# A minibinder on the surface of a Rhodobacterales oxidoreductase

The starting design is a 72-residue minibinder that lays three helices and two connecting loops against an oxidoreductase from Rhodobacterales.

Target sequence: MSLLIVDTLPEALAPDTALAAIDLGAPELRIAFPAFSDGRGFSLASILRRAGYAGRLIASGDLIPDQYRMALRAGFDAVEVSADKAARCNWEGWLARNPLPAQSYQSRLRATA

Starting binder: SEEELKKLKERLKKLSKKEIRKIIREVFKEFGVENEEFFESFFQRVLSFLKGEGDPSGIEIAEDVFEELLNQ

Backbone model:
């Protein structure tokens, strides 16, 4: 799993988006995290992976470093935060102290089996 | 799965709020979560889930860790 730091957050699926409205053929999907206390994005990721979504899944928005392992477990391939959020939370410092696997979701499924 | 999550729900309903807080602390140790605001938010989501007032809101991510700890 990787960290993406951007100046402006791209458009992302609202965390309450119905599965039927999501294009499972898309090569990547972004799920918005409007607040780090909002757990709905983790549930949507779980729903997508259980539905067989095999593309790249990105947790995008207000995430804190404490959530990186939960995002990995939920099936995310990346966490995406603004440059301001990354600086305020010292995301890069946290990752330097807490190295995690950079493998894709599909590779992680094989590793946990 | 929905069945495993339903089973977890029934097991957690048997615990006091104090016991639920304690088990969430142990779950959070596995995930490296230290933020107290996130902990309180997660705890309230668990309580709402047990009352049938909300979706799992990410609780299912930790389902197997909850089950492992409850089986100790």
């Amino acid at each position: 799993m990787s960290l993406l730091i951007v100046d402006t957050l791209p458009e992302a699926l609202a965390p309450d988006t119905a599965l039927a409205a999501i294009d499972l053929g898309a090569p990547e999907l972004r799920i918005a995290f409007p607040a780090f206390s909002d757990g709905r994005g983790f549930s949507l990721a779980s729903i997508l992976r259980r539905a067989g979504y095999a593309g790249r899944l990105i947790a995008s928005g207000d995430l804190i470093p404490d959530q990186y392992r939960m995002a990995l477990r939920a099936g995310f391939d990346a966490v995406e935060v603004s440059a301001d959020k990354a600086a305020r939370c010292n995301w890069e410092g946290w990752l330097a102290r807490n190295p995690l696997p950079a493998q894709s979701y599909q590779s992680r499924l094989r590793a946990t089996a | 799965s929905e069945e495993e999550l339903k089973k977890l729900k029934e097991r957690l309903k048997k615990l006091s709020k104090k016991e639920i807080r304690k088990i969430i602390r142990e779950v959070f140790k596995e995930f490296g979560v230290e933020n107290e605001e996130f902990f309180e938010s997660f705890f309230q989501r668990v309580l709402s889930f047990l009352k049938g007032e909300g979706d799992p809101s990410g609780i299912e991510i930790a389902e197997d860790v909850f089950e492992e700890l409850l089986n100790q």

Binder F28, F31, V33 and F38 gather around target M70, while the backbone of binder E34 and N35 hydrogen-bonds to target D66. The binder loop containing S57 and G58 runs past target G39 and S43. It leads into helix 4, where E60 hydrogen-bonds to target S43, I61 rests against target F42, R73 and A74, and D64 forms a salt bridge with target R73.

All structures and binding outcomes here are computed rather than measured. Each candidate carries replacements in the binder and is compared with the parent, the best design up to that point.

## Helix 2 and the loop before helix 4

The first candidate, F28->M, replaces a ring lying against target M70. After this replacement, the binder shows a predicted gain in affinity. Methionine keeps the contact, and its flexible chain may fit more comfortably, although binder S57 loses its backbone hydrogen bond to target S43. This candidate becomes the parent.

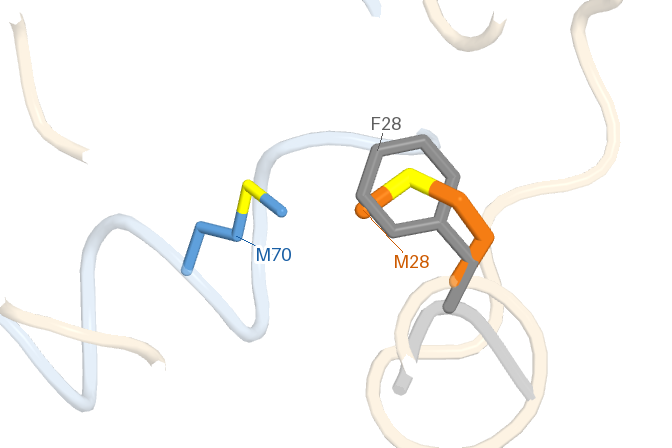
F28->M beside target M70, with the old side chain gray, the new one orange and target residues blue. Only one of the repeated predictions is pictured each time, with dashes for its possible hydrogen bonds; a bond that most other predictions lack is treated as absent in the text.

S57->W changes a serine that now only grazes target G39, R40 and S43. It appears strongly detrimental to predicted binding. Tryptophan reaches target D38 and G39, and small contacts form elsewhere, but binder E60 lets go of target S43. Replacing the serine probably disturbs the loop that positions helix 4.

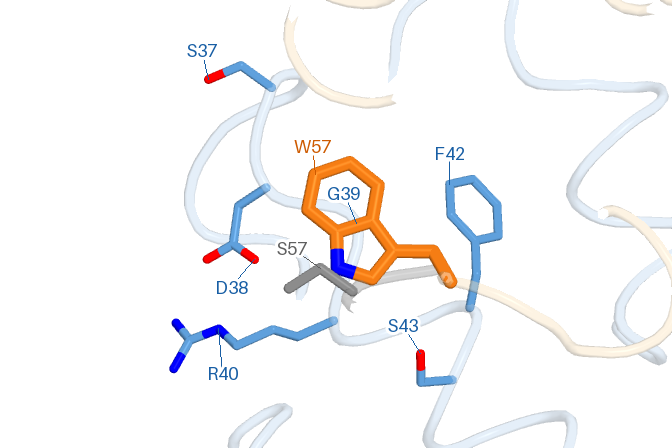
S57->W near target D38, G39, R40 and S43.

S57->T adds just a methyl group to the same lightly touching serine. The computed outcome against the parent is a loss. Threonine sits against target G39 and R40 with no contact lost elsewhere, so the contacts leave the result unexplained.

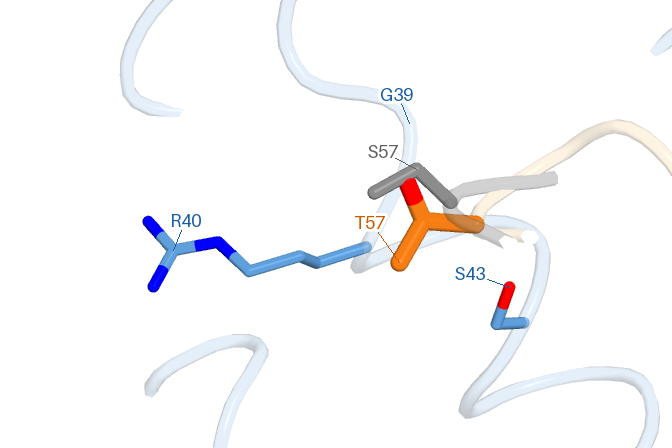
S57->T near target G39, R40 and S43.

## Helix 4 and its neighbours

R45->Q + I61->T changes an arginine skimming target S37 and G39, and the isoleucine against target F42, R73 and A74. The pair is predicted to be strongly affinity-reducing. Q45 hydrogen-bonds to the backbone of target S37, but T61 trades target F42 for M70. Binder M28 leaves target M70, and binder G58 and E60 lose their bonds to target S43, suggesting a shifted interface.

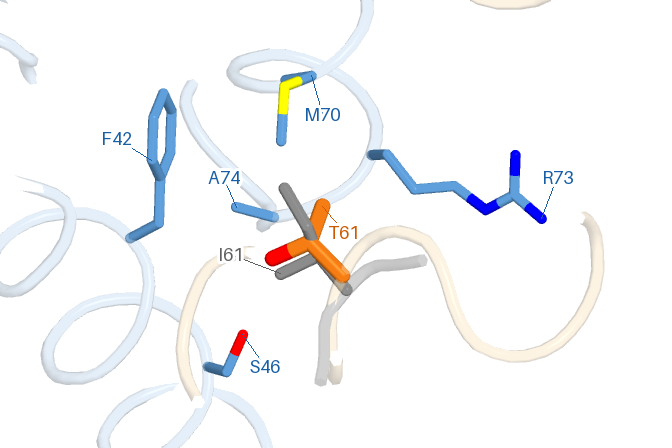
I61->T among target F42, M70, R73 and A74.

F31->R + I61->Q replaces the ring against target R69, M70 and R73, along with that isoleucine. Placed in the parent, the pair shifts modelled binding very unfavorably. No reliable bound arrangement emerges. Two nonpolar contacts become polar, and the new positive charge may be unwelcome beside the target's arginines.

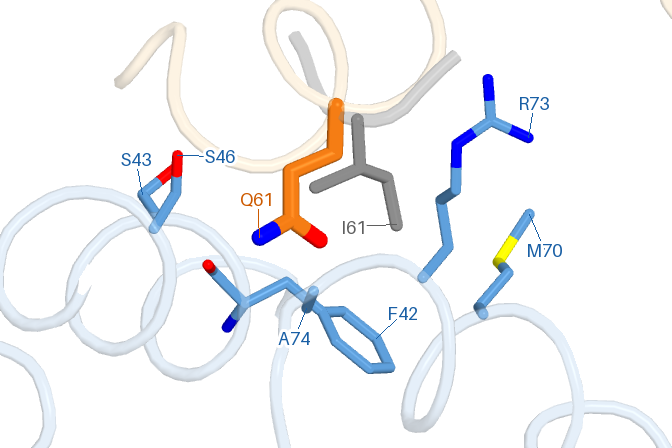
I61->Q, overlaid on the parent's pose, near target F42, M70, R73 and A74.

R45->Y + I61->L revisits the arginine near target S37 and the isoleucine against target F42, R73 and A74. After these replacements, predicted affinity falls far below the parent's. Y45 finds no lasting partner, while L61 keeps isoleucine's neighbours. Binder D55 takes over hydrogen bonding to target S43 from G58 and E60, and binder M28 leaves target M70, so the binder seems to sit differently.

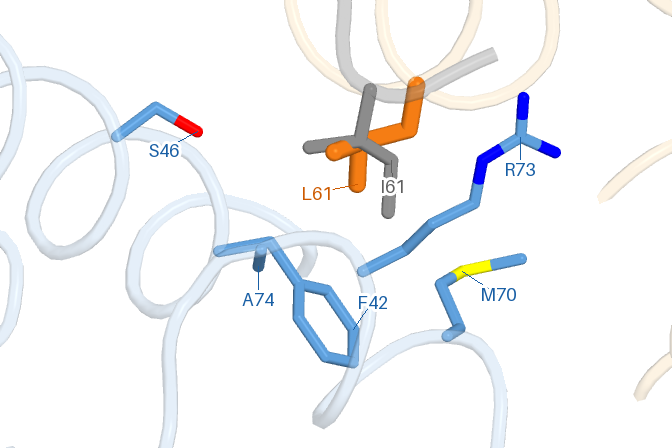
I61->L among target F42, R73 and A74.

## The loops and their flanking helices

F31->V + N35->V changes the ring over target R69, M70 and R73, and an asparagine that touches target I64 and bonds through its backbone to target D66. The pair appears highly detrimental to computed binding. The complex has no dependable placement. Valine may be too short at 31, ill suited to the loop at 35, or both.

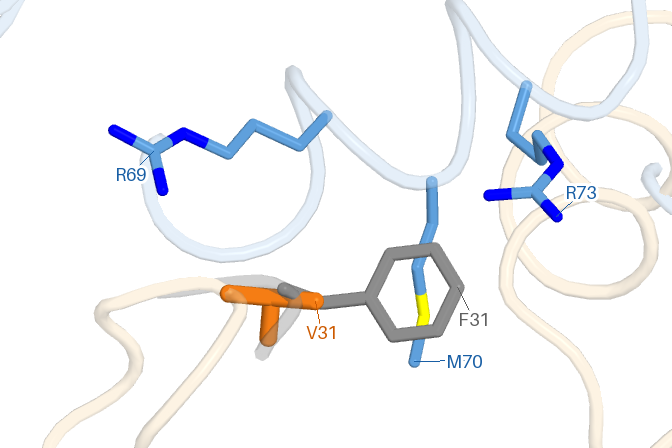
F31->V, overlaid on the parent's pose, near target R69, M70 and R73.

G32->R + D64->S replaces a glycine in faint contact with target D66, R69 and W94, and the aspartate paired with target R73. Relative to the parent, the predicted outcome is a gain. R32 lies against target R69 despite their like charges, and S64 holds target R73 by a hydrogen bond. Added contact surface may outweigh the poorer electrostatics, but neither replacement can be credited alone. Both pass into the new parent.

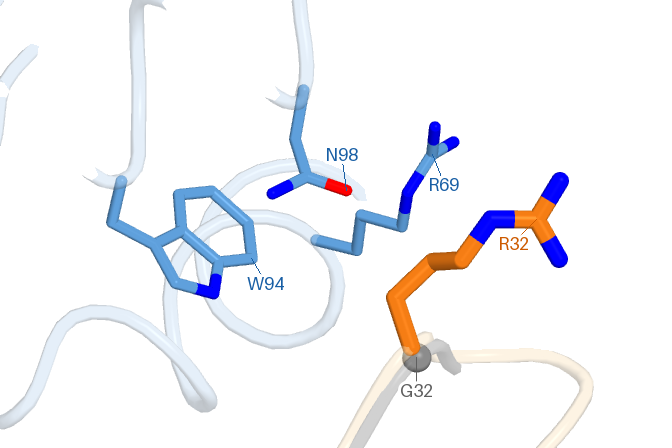
G32->R near target R69, W94 and N98.

R32->L + F38->Y alters that arginine beside target R69 and the ring against target F36, Q67 and M70. The prediction marks the pair as sharply affinity-reducing. The binder's position becomes uncertain. Tyrosine's hydroxyl may be hard to accommodate at 38, though the leucine could also be responsible.

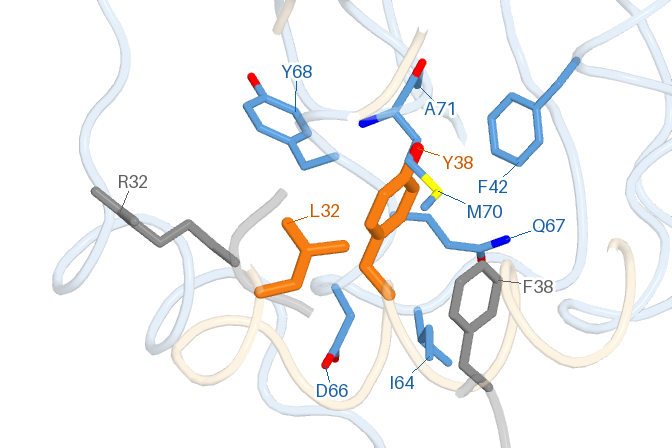
F38->Y + R32->L, overlaid on the parent's pose, near target I64, D66, Q67 and M70.

R32->G + S57->F removes the side chain against target R69 and enlarges the serine grazing target G39, R40 and S43. Together they shift predicted binding far below the parent's level. G32 merely brushes target D66. F57 touches target G39 and bonds through its backbone to target S43, but binder E60 leaves S43 and binder G58 loses a backbone bond to G39. Loop distortion probably contributes.

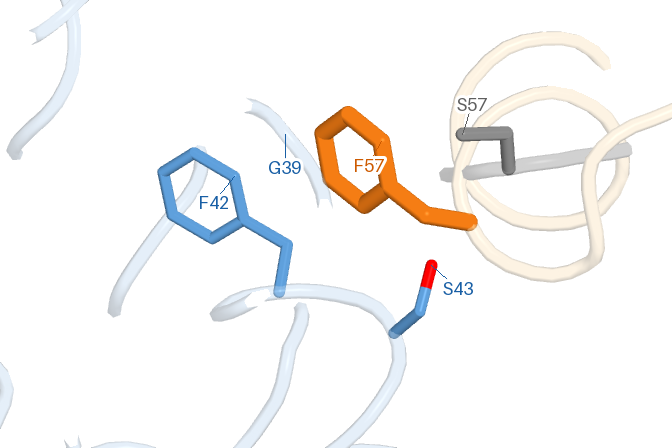
S57->F near target G39, F42 and S43, with the parent overlaid on the candidate's pose.

I61->W replaces an isoleucine that, in this parent, nestles against target F42, M70 and A74. After the replacement, the binder shows a large predicted loss in affinity. No credible pose is found, probably because the site is fitted to isoleucine's shape, which an indole cannot reproduce.

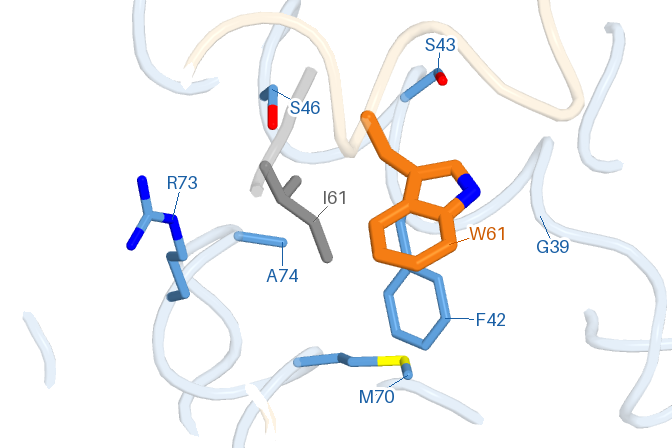
I61->W near target F42, M70, R73 and A74.

N35->V alone changes the loop residue contacting target I64 and D66. It appears severely detrimental to modelled binding. The binder has no well-defined placement. Asparagine adopts backbone angles that beta-branched valine resists, so it may be shaping the loop for its bonds to target D66.

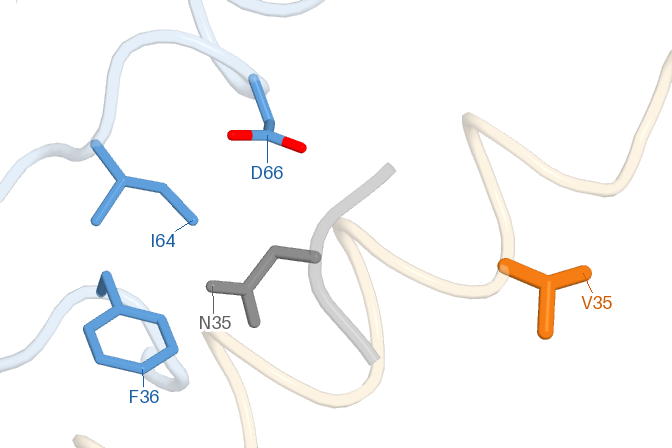
N35->V, overlaid on the parent's pose, near target F36, I64 and D66.

## Across the helical face

E37->R + E60->Q replaces two glutamates, one against target F36 and the other hydrogen-bonded to target S43. The computed outcome against the parent is a large loss. R37 and Q60 retain those interactions, so the contacts offer no explanation. Making the binder more positive may be costly beside this arginine-rich surface.

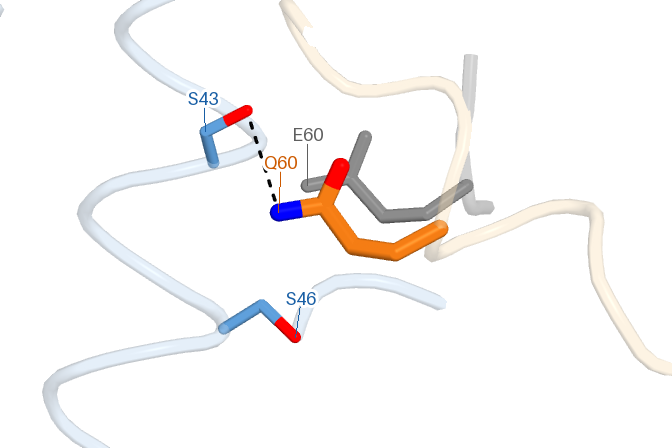
E60->Q near target S43 and S46.

E34->Y + F38->R changes a residue whose backbone bonds to target D66, and the ring against target F36, Q67 and M70. The pair is predicted to be heavily affinity-reducing. No convincing complex forms. Burying a charge at 38 is a plausible cause, though the tyrosine's part is unknown.

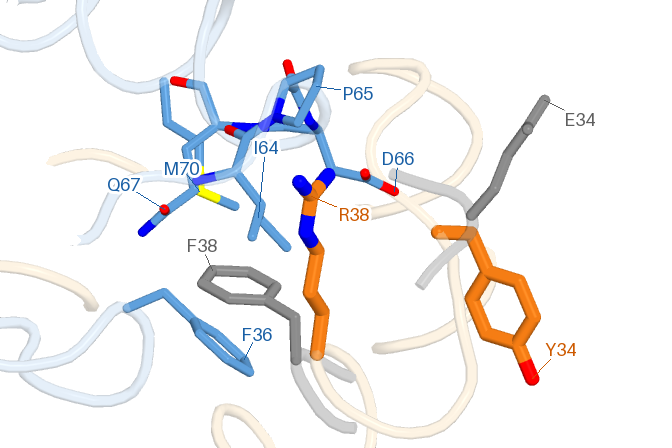
F38->R + E34->Y, overlaid on the parent's pose, near target F36, D66, Q67 and M70.

I61->L alone moves a branch point in the side chain against target F42, M70 and A74. In the parent, it shifts predicted binding very unfavorably. Leucine keeps target F42 and A74 but misses M70, and binder G58 loses its backbone bond to target G39. With size and hydrophobicity preserved, shape is the likely issue.

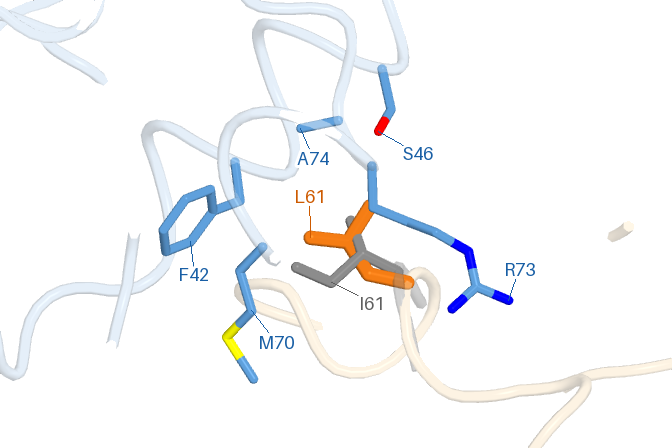
I61->L beside target F42, M70 and A74.

F38->Y + E60->K alters the ring against target F36, Q67 and M70, and the glutamate bonded to target S43. After both replacements, computed affinity drops steeply. Y38 keeps its neighbours and adds target I64, but K60 abandons target S43 and approaches the like charge of target R50. Binder M28 loses target M70, and binder G58 loses both backbone bonds. Repulsion may help unseat the binder.

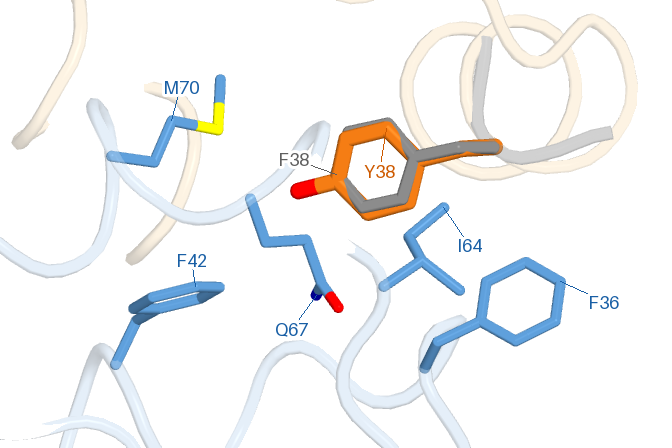
F38->Y among target F36, I64, Q67 and M70.

## The patches around target M70 and S43

F31->L + I61->L replaces the ring over target R69, M70 and R73, and the isoleucine against target F42, M70 and A74. The pair appears strongly detrimental to predicted binding. No trustworthy pose results. Since I61->L is costly alone, the effect of leucine at 31 cannot be separated out.

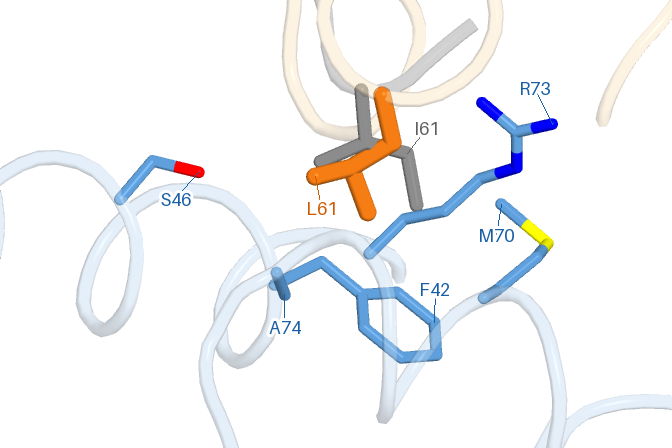
I61->L near target F42, M70, R73 and A74.

F31->N + E60->V changes the same ring and the glutamate bonded to target S43. Compared with the parent, the modelled outcome is a large loss. The binding arrangement is unresolved. Asparagine lacks the ring's broad surface and valine cannot form a side-chain hydrogen bond, so either could matter.

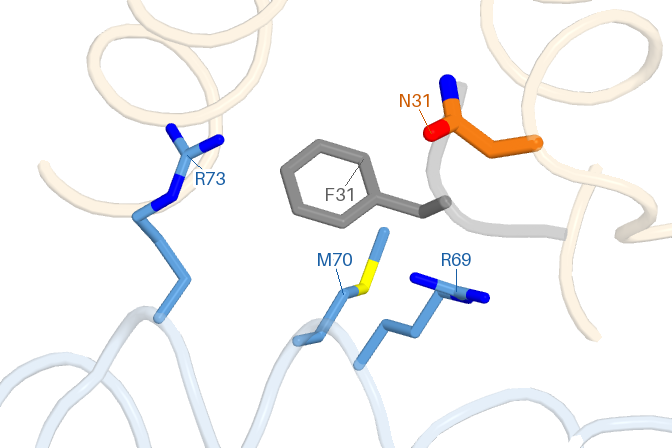
F31->N, overlaid on the parent's pose, near target R69, M70 and R73.

S57->A removes the hydroxyl from the serine skirting target G39, R40 and S43. It is predicted to be strongly affinity-reducing. The binder finds no reliable position. Because smaller and larger residues both fare worse, serine's compact, polar side chain probably helps shape the loop.

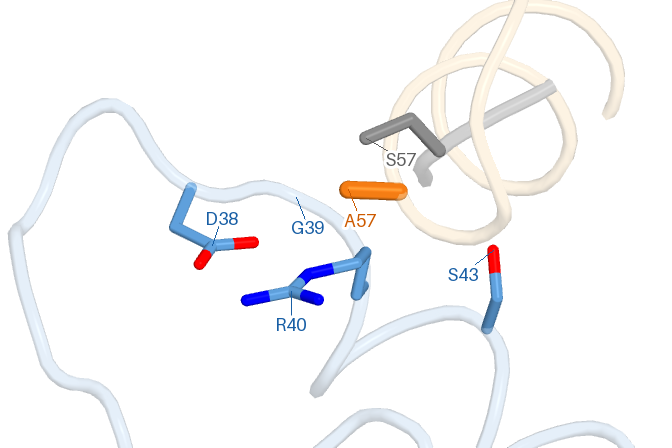
S57->A, overlaid on the parent's pose, near target D38, G39, R40 and S43.

## What the target wants from a binder

The best design carries F28->M + G32->R + D64->S. It is predicted to bind far better than the start, with a confidently modelled interface.

Final binder: SEEELKKLKERLKKLSKKEIRKIIREVMKEFRVENEEFFESFFQRVLSFLKGEGDPSGIEIAESVFEELLNQ

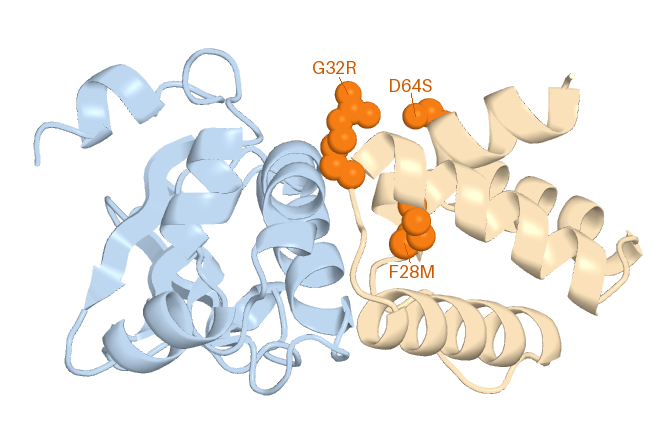
The final complex, with the target pale blue, the binder pale orange and side chains differing from the start as orange spheres.

The predictions favor a closely fitted nonpolar cluster around target M70, supplied by binder M28, F31, F38, F42 and I61. Methionine is preferred to phenylalanine at 28, and position 61 wants isoleucine, with even leucine disfavored. Phenylalanine is best kept at 31 and 38, although both were changed only in pairs.

The predictions also favor keeping binder N35 and S57, which probably shape the loops that bond to target D66, G39 and S43. Glutamate suits binder position 60, facing target S43, again on paired evidence. At the rim, binder R32 and S64 are favored together, against target R69 and R73.

The changes to avoid are polar or reshaped side chains in the nonpolar cluster, valine at 35, departures from serine at 57, and probably positive charge near target R50.